# Reading a minibinder's interface with HPr

The target is the phosphocarrier protein HPr from an unclassified Streptomyces. HPr proteins relay phosphoryl groups in bacterial sugar uptake.

Target sequence: MPERHATVLCSQGLHARPAAAFARAAAETSHRITVRRTDGNPVSGSSTLMLMSLGLKEGEQVVLASDDETAGPALDHLAALLATELDGQ

Starting minibinder, 83 residues: SIWMSIAEAADAMVKRVRELLDDPDDRDALLEALAKALRALQTKKLPVKTVIFTDSKGGTIIVTIRVRYEGGDEASYSMTKNN

This is the structural model for those sequences.
């Protein structure tokens, strides 16, 4: 079960607009992506509201995962997105 | 309104917010409030099993989220948004 650790670098945290952008990207991977706080329960990475409910602030760590053994490159891409503002465009 | 999984409820809430409000900034603000409510209602000790939400719209929008935990306990949170 592939996993990636990432840091949220969105300056306002994973609020509505960056959460929606991430959820769209996760849905487009065609993999089942989950996101969790390091000590928390996973939520669907394609769910804007559930992502927001994690309460992730700038600098906080998350774990991205999939039950699909081929998801490594998709997880790398999604992890890199968290290092951007996502909604700065 | 019916009991559904938290994932289904989250999707339904986003769709309903778009129906309740036209202004994107108002939509984002209501979503932030709903996200805070869901965060407050979730615990590591008692995982949420099912969720129902209800709303009413007039001069003020009222949204209530009810959760049912593993083991049968329930909790709720209500919020308001001026239209």

The site on the target centers on a hydrophobic helical patch of Leu49, Met50 and Met52. His15, Ala16 and Arg17 border it, as do Ser47 and the stretch from Ser53 to Gly55. The binder meets this surface mainly with helices 1 and 2.

Every structure and every effect on binding described here comes from computation, not measurement. Each candidate is made from the running best, initially the starting design, and compared with it.

## The hydrophobic patch and its borders

What does Ala10→Val/Asp25→Trp do? Binder Ala10, in helix 1, rests against target Leu49 and Met50, while Asp25, in helix 2, forms a salt bridge with target Arg17.

Predicted affinity falls sharply. Val10 keeps both neighbors, but Trp25 has no lasting contact with the target. Crowding at position 10 and the missing charge pair are both plausible causes.

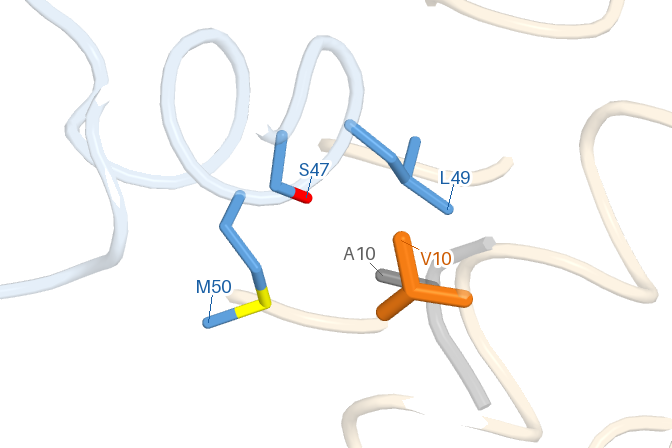
Ala10→Val beside target Ser47, Leu49 and Met50, with the old side chain gray, the new one orange and target residues blue. Here and below, any dashes link polar atoms that lie close in one sampled model; the discussion ignores those that don't recur across predictions.

How does Ala10→Ile fare, exchanging the methyl group against target Leu49 and Met50 for a larger, branched side chain?

The predicted effect is strongly negative. The complex cannot be modelled reliably, so the new contacts are unknown. Since this substitution stands alone, it suggests that the space fitting alanine is too tight for isoleucine.

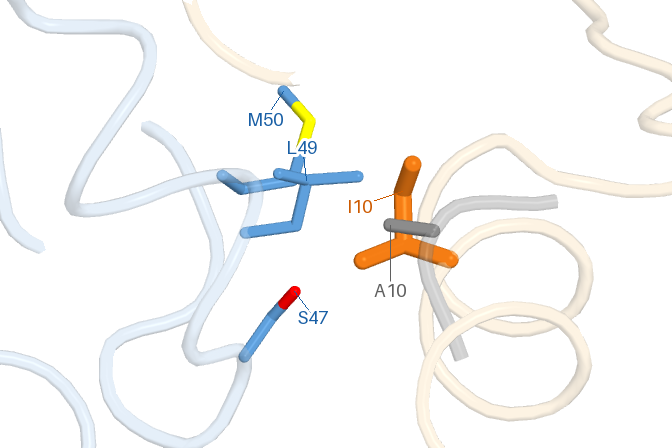
Ala10→Ile with target Ser47, Leu49 and Met50.

What follows from Met13→Tyr/Arg39→Gln? Binder Met13, in helix 1, touches target Leu49. Arg39, in helix 2, lies against target Ser53 and Gly55 and hydrogen-bonds to the Leu54 backbone, despite the nearby positive charge of target Arg37.

Predicted affinity drops a long way. Tyr13 makes no consistent contact, and Gln39 retains only Ser53. Glutamine may be too short to reach the backbone, though either substitution could account for the loss.

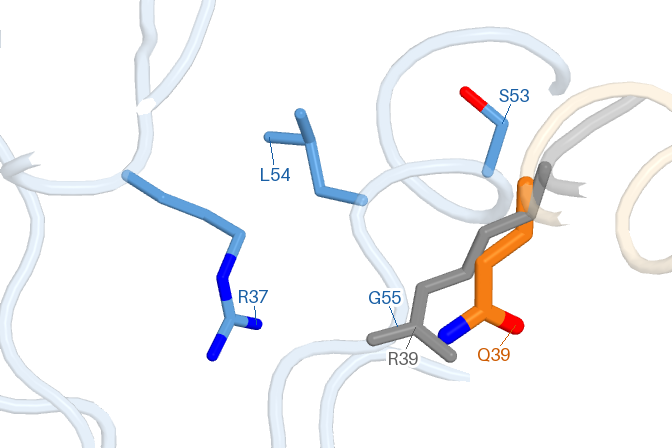
Arg39→Gln with target Arg37, Ser53, Leu54 and Gly55.

And Glu32→Met/Arg39→His? Binder Glu32, in helix 2, sits against target His15 and Met52 and hydrogen-bonds to the Ala16 backbone. Arg39 bonds to the target backbone at Leu54.

This pair has a large negative predicted effect, and no trustworthy pose emerges. Methionine cannot mimic a carboxylate's hydrogen bonding and histidine lacks arginine's reach, so both backbone bonds may be gone. Their shares cannot be separated.

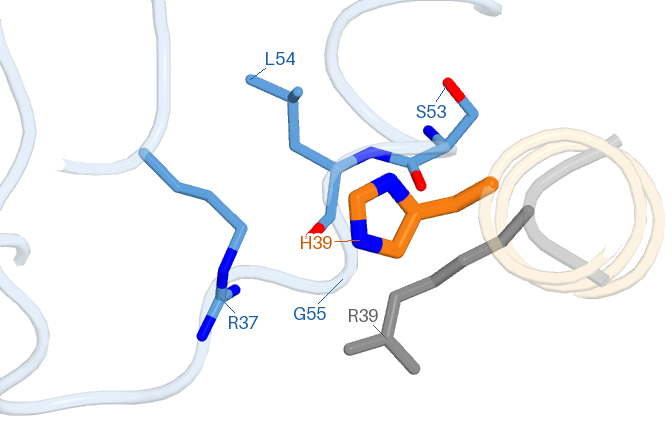
Arg39→His, laid onto the earlier design's pose, with target Arg37, Ser53, Leu54 and Gly55.

## The charged residues of helix 2

What happens with Asp28→Leu? Binder Asp28 touches target Ala16 and forms a salt bridge with Arg17.

Predicted affinity falls steeply. Leu28 lies against both residues but cannot pair with the arginine's charge. Nonpolar contact appears to be a poor replacement for the salt bridge.

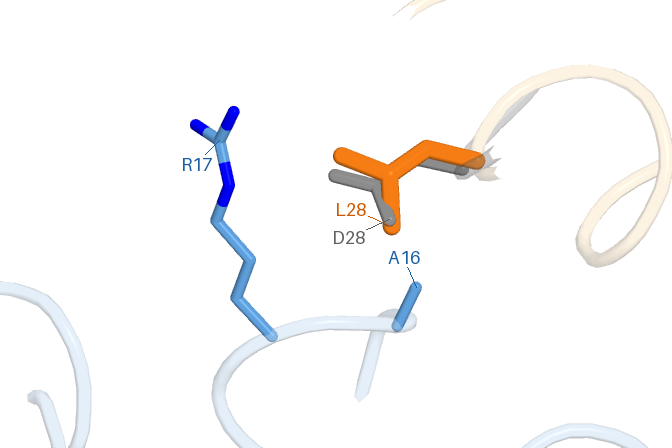
Asp28→Leu with target Ala16 and Arg17.

How does Arg39→Val fare alone? It removes a positive charge near target Arg37, along with the side chain that reaches Ser53, Leu54 and Gly55.

The result is a large fall in predicted affinity. Val39 touches only Ser53, and an added contact between binder Asp28 and target Arg17 does not compensate. Arginine's reach and backbone hydrogen bond probably outweigh any repulsion, consistent with the glutamine and histidine candidates.

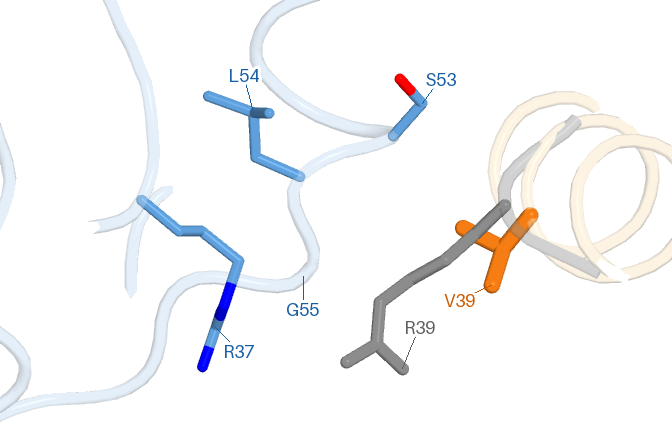
Arg39→Val with target Arg37, Ser53, Leu54 and Gly55.

## Around Ser47 and Met50

What does Ala10→Ser do, adding a hydroxyl to the small side chain against target Leu49 and Met50?

The predicted effect is negative. Ser10 hydrogen-bonds to target Ser47 and the Met50 backbone and still touches Met50, but loses Leu49. The new bonds may not repay the cost of taking a hydroxyl out of water and giving up nonpolar contact.

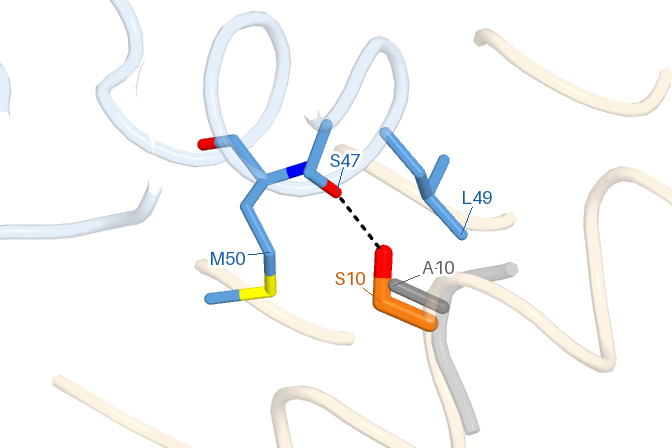
Ala10→Ser with target Ser47, Leu49 and Met50.

What about Ala10→Gly/Glu32→Lys? This removes the binder methyl group against target Leu49 and Met50 and reverses the charge beside target His15, Ala16 and Met52.

Predicted affinity falls heavily, and the modelled pose is too uncertain to interpret. Glycine could leave a gap and loosen the helix, while lysine cannot accept a backbone hydrogen bond. Neither is tested alone.

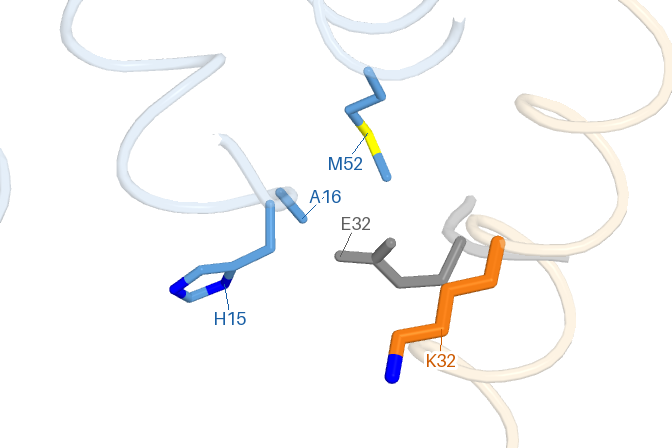
Glu32→Lys with target His15, Ala16 and Met52.

What comes of Ala7→Asn/Lys57→Asp? Binder Ala7 is in helix 1 and Lys57 is in a loop, and neither has a persistent contact with the target.

Predicted affinity rises, and this candidate becomes the running best, carrying both substitutions forward. Asn7 grazes target Ser44, Ser47 and Met50, while Asp57 makes no steady contact and binder Met13 loses Leu49. An amide may suit the serine-lined rim, or the charge change may help indirectly, but the contacts do not settle it.

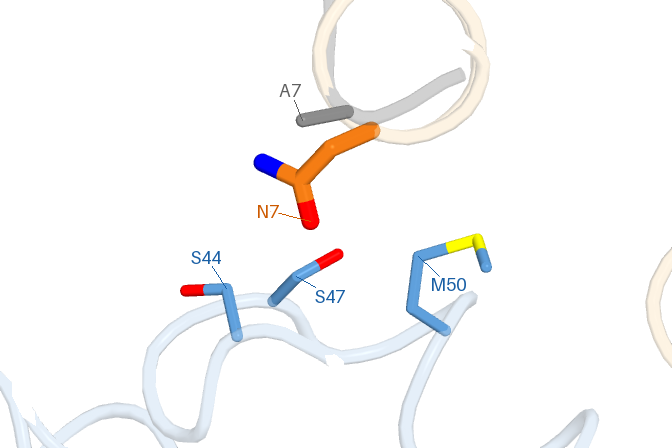
Ala7→Asn with target Ser44, Ser47 and Met50.

## Facing Leu49 and Met52

How does Leu31→Lys fare, placing a charge on a helix 2 residue that rests against target Met52?

Predicted affinity is essentially unchanged, so the running best stays. Lys31 still touches Met52, and binder Met13 regains Leu49. Lysine's hydrocarbon stem may stand in for leucine while its charged tip stays in water.

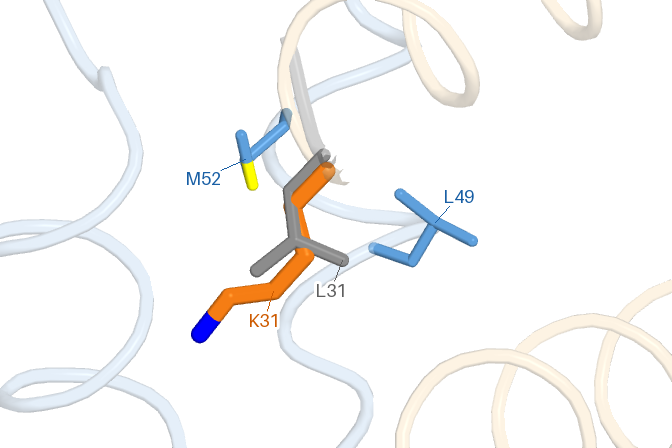
Leu31→Lys with target Leu49 and Met52.

And Asp11→Gly/Leu31→Phe? In the running best, binder Asp11 in helix 1 hydrogen-bonds to target Ser47, and Leu31 touches Met52.

Here the predicted effect is strongly negative. Gly11 loses its hold on the target, Phe31 keeps Met52, and Met13 again reaches Leu49. The lost bond, a more flexible helix or the rigid ring's bulk could each be responsible.

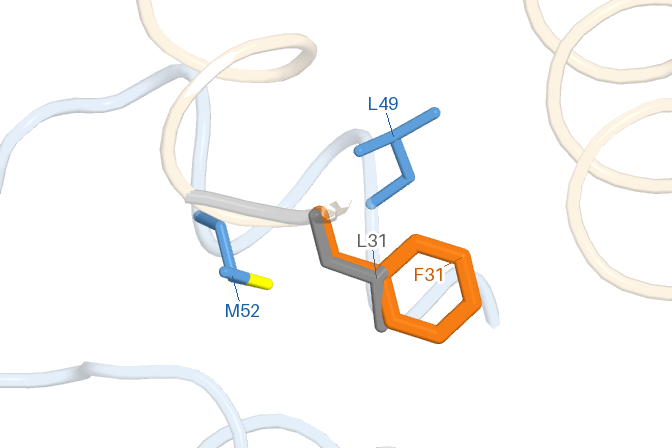
Leu31→Phe with target Leu49 and Met52.

What does Ala10→Met do, offering a long, flexible side chain where alanine meets target Leu49 and Met50?

Predicted affinity falls far. Met10 touches the same pair and Met13 regains Leu49, but binder Asp11 loses its bond to Ser47. The bulk may displace helix 1. Together with the other candidates at position 10, this points to a need for something both small and nonpolar.

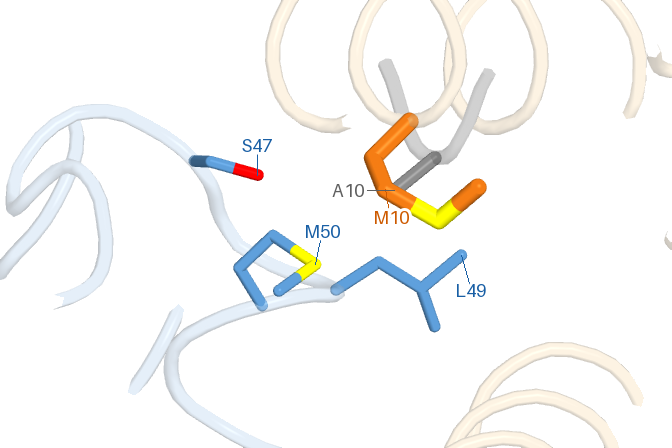
Ala10→Met with target Ser47, Leu49 and Met50.

## Helix 2 and the binder's outer surface

What follows from Asp28→Ser, which puts a small, neutral, polar residue where the binder touches target Ala16 and pairs with Arg17?

A large loss of predicted affinity follows. Ser28 only brushes Ala16, and the salt bridge is gone. With leucine and serine both faring poorly, the negative charge is probably what matters.

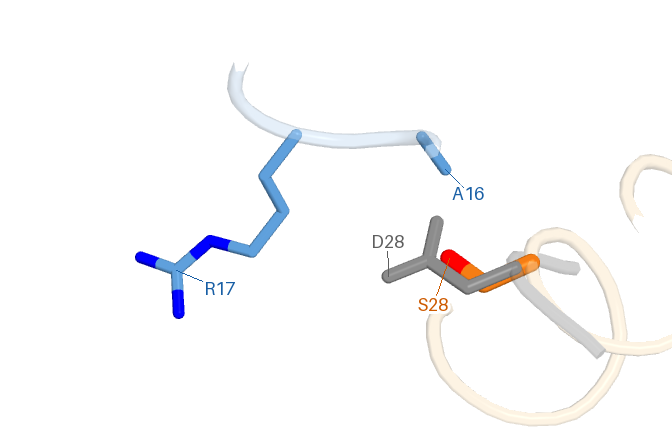
Asp28→Ser with target Ala16 and Arg17.

How does Asp25→Glu fare? It keeps the charge that pairs with target Arg17 and lengthens the side chain by one carbon.

Predicted affinity falls. Glu25 makes no stable contact, although binder Asn7 gains a hydrogen bond to the target's Ser44 backbone and Met13 regains Leu49. The salt bridge seems to depend on where the carboxylate sits as well as on its charge.

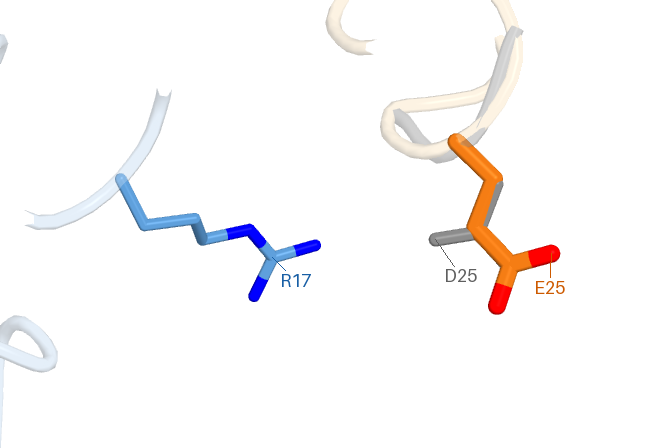
Asp25→Glu with target Arg17.

What does Ala35→Gly do to the helix 2 position whose methyl group rests on target Met52?

The predicted effect is negative. Gly35 loses Met52 and only skims Leu49 and Ser53, while Met13 returns to Leu49. The methyl probably fills a small space and helps keep the helix firm.

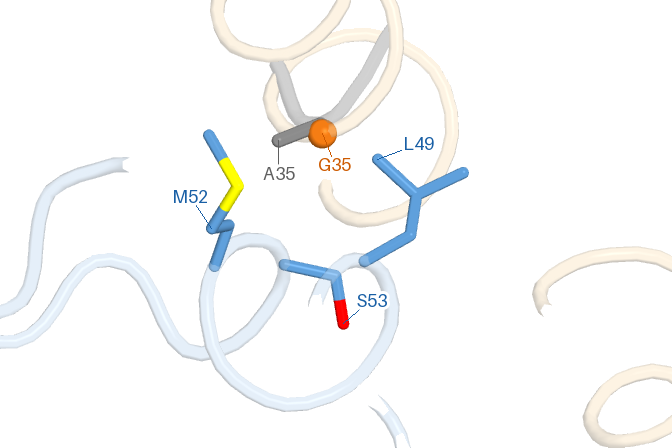
Ala35→Gly with target Leu49, Met52 and Ser53.

What about Pro24→Leu/Asp25→Glu? Binder Pro24, in helix 2, lightly touches target Arg17, with which Asp25 forms its salt bridge.

Predicted affinity falls markedly. Both new residues merely graze Arg17, and Met13 regains Leu49. The loss exceeds that from Asp25→Glu alone, so proline may help shape this end of the helix, though Pro24→Leu is not tested separately.

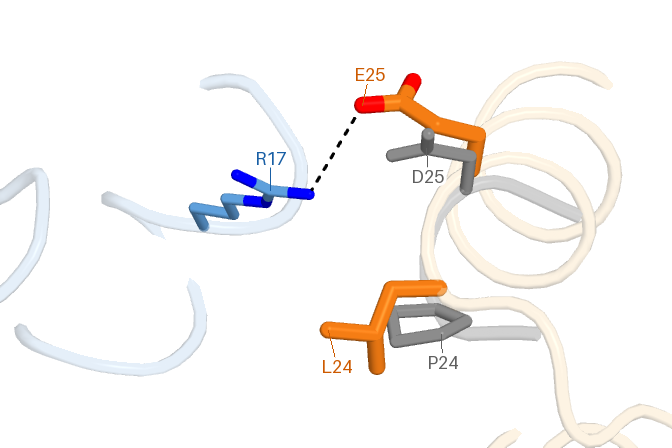
Pro24→Leu/Asp25→Glu with target Arg17.

What happens with Glu74→Arg, a charge reversal in binder strand 3 at a residue with no sustained target contact?

Predicted affinity rises, making this the running best. Arg74 has no sustained contact either. Met13 regains Leu49, but it also does so in several candidates that fare worse, so the contacts leave the gain unexplained.

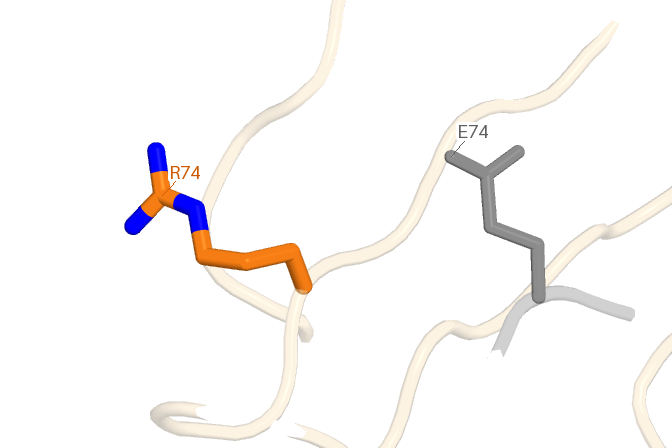
Glu74→Arg, with the earlier binder laid onto the new pose and no target residue near enough to draw.

## The complete interface

The best design overall carries Ala7→Asn/Lys57→Asp/Glu74→Arg. Its predicted affinity exceeds that of the starting design, and its interface is modelled with confidence.

Final sequence: SIWMSINEAADAMVKRVRELLDDPDDRDALLEALAKALRALQTKKLPVKTVIFTDSDGGTIIVTIRVRYEGGDRASYSMTKNN

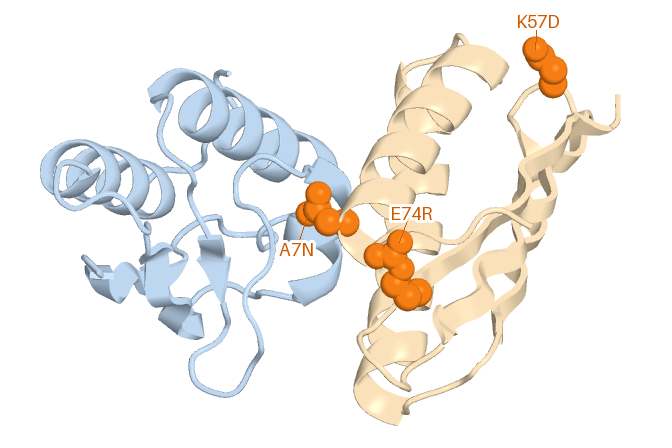
The final complex, with the target pale blue, the binder pale orange and side chains that differ from the start as orange spheres.

## What this target wants from a binder

The predictions favor a close nonpolar fit over target Leu49, Met50 and Met52. Binder position 10 does best as alanine, with larger side chains and serine both disfavored, and position 35 prefers alanine to glycine. Ile6, Met13, Val14, Leu34 and Leu38 complete the modelled packing, though none is tested alone. Position 31 accepts leucine or lysine against Met52.

Around that patch, the predictions favor precisely placed polar groups: aspartates at binder positions 25 and 28 for target Arg17, and arginine at 39 for the Leu54 backbone. Glu32 and Asp11 bond to the target's Ala16 backbone and Ser47 respectively, and appear worth keeping, although each is changed only alongside another substitution.

The predicted gains come from positions with little or no target contact, for reasons that remain uncertain. The changes to avoid, by these predictions, are adding bulk at position 10, putting glycine in the contact helices, neutralizing Asp28, lengthening Asp25 and shortening Arg39.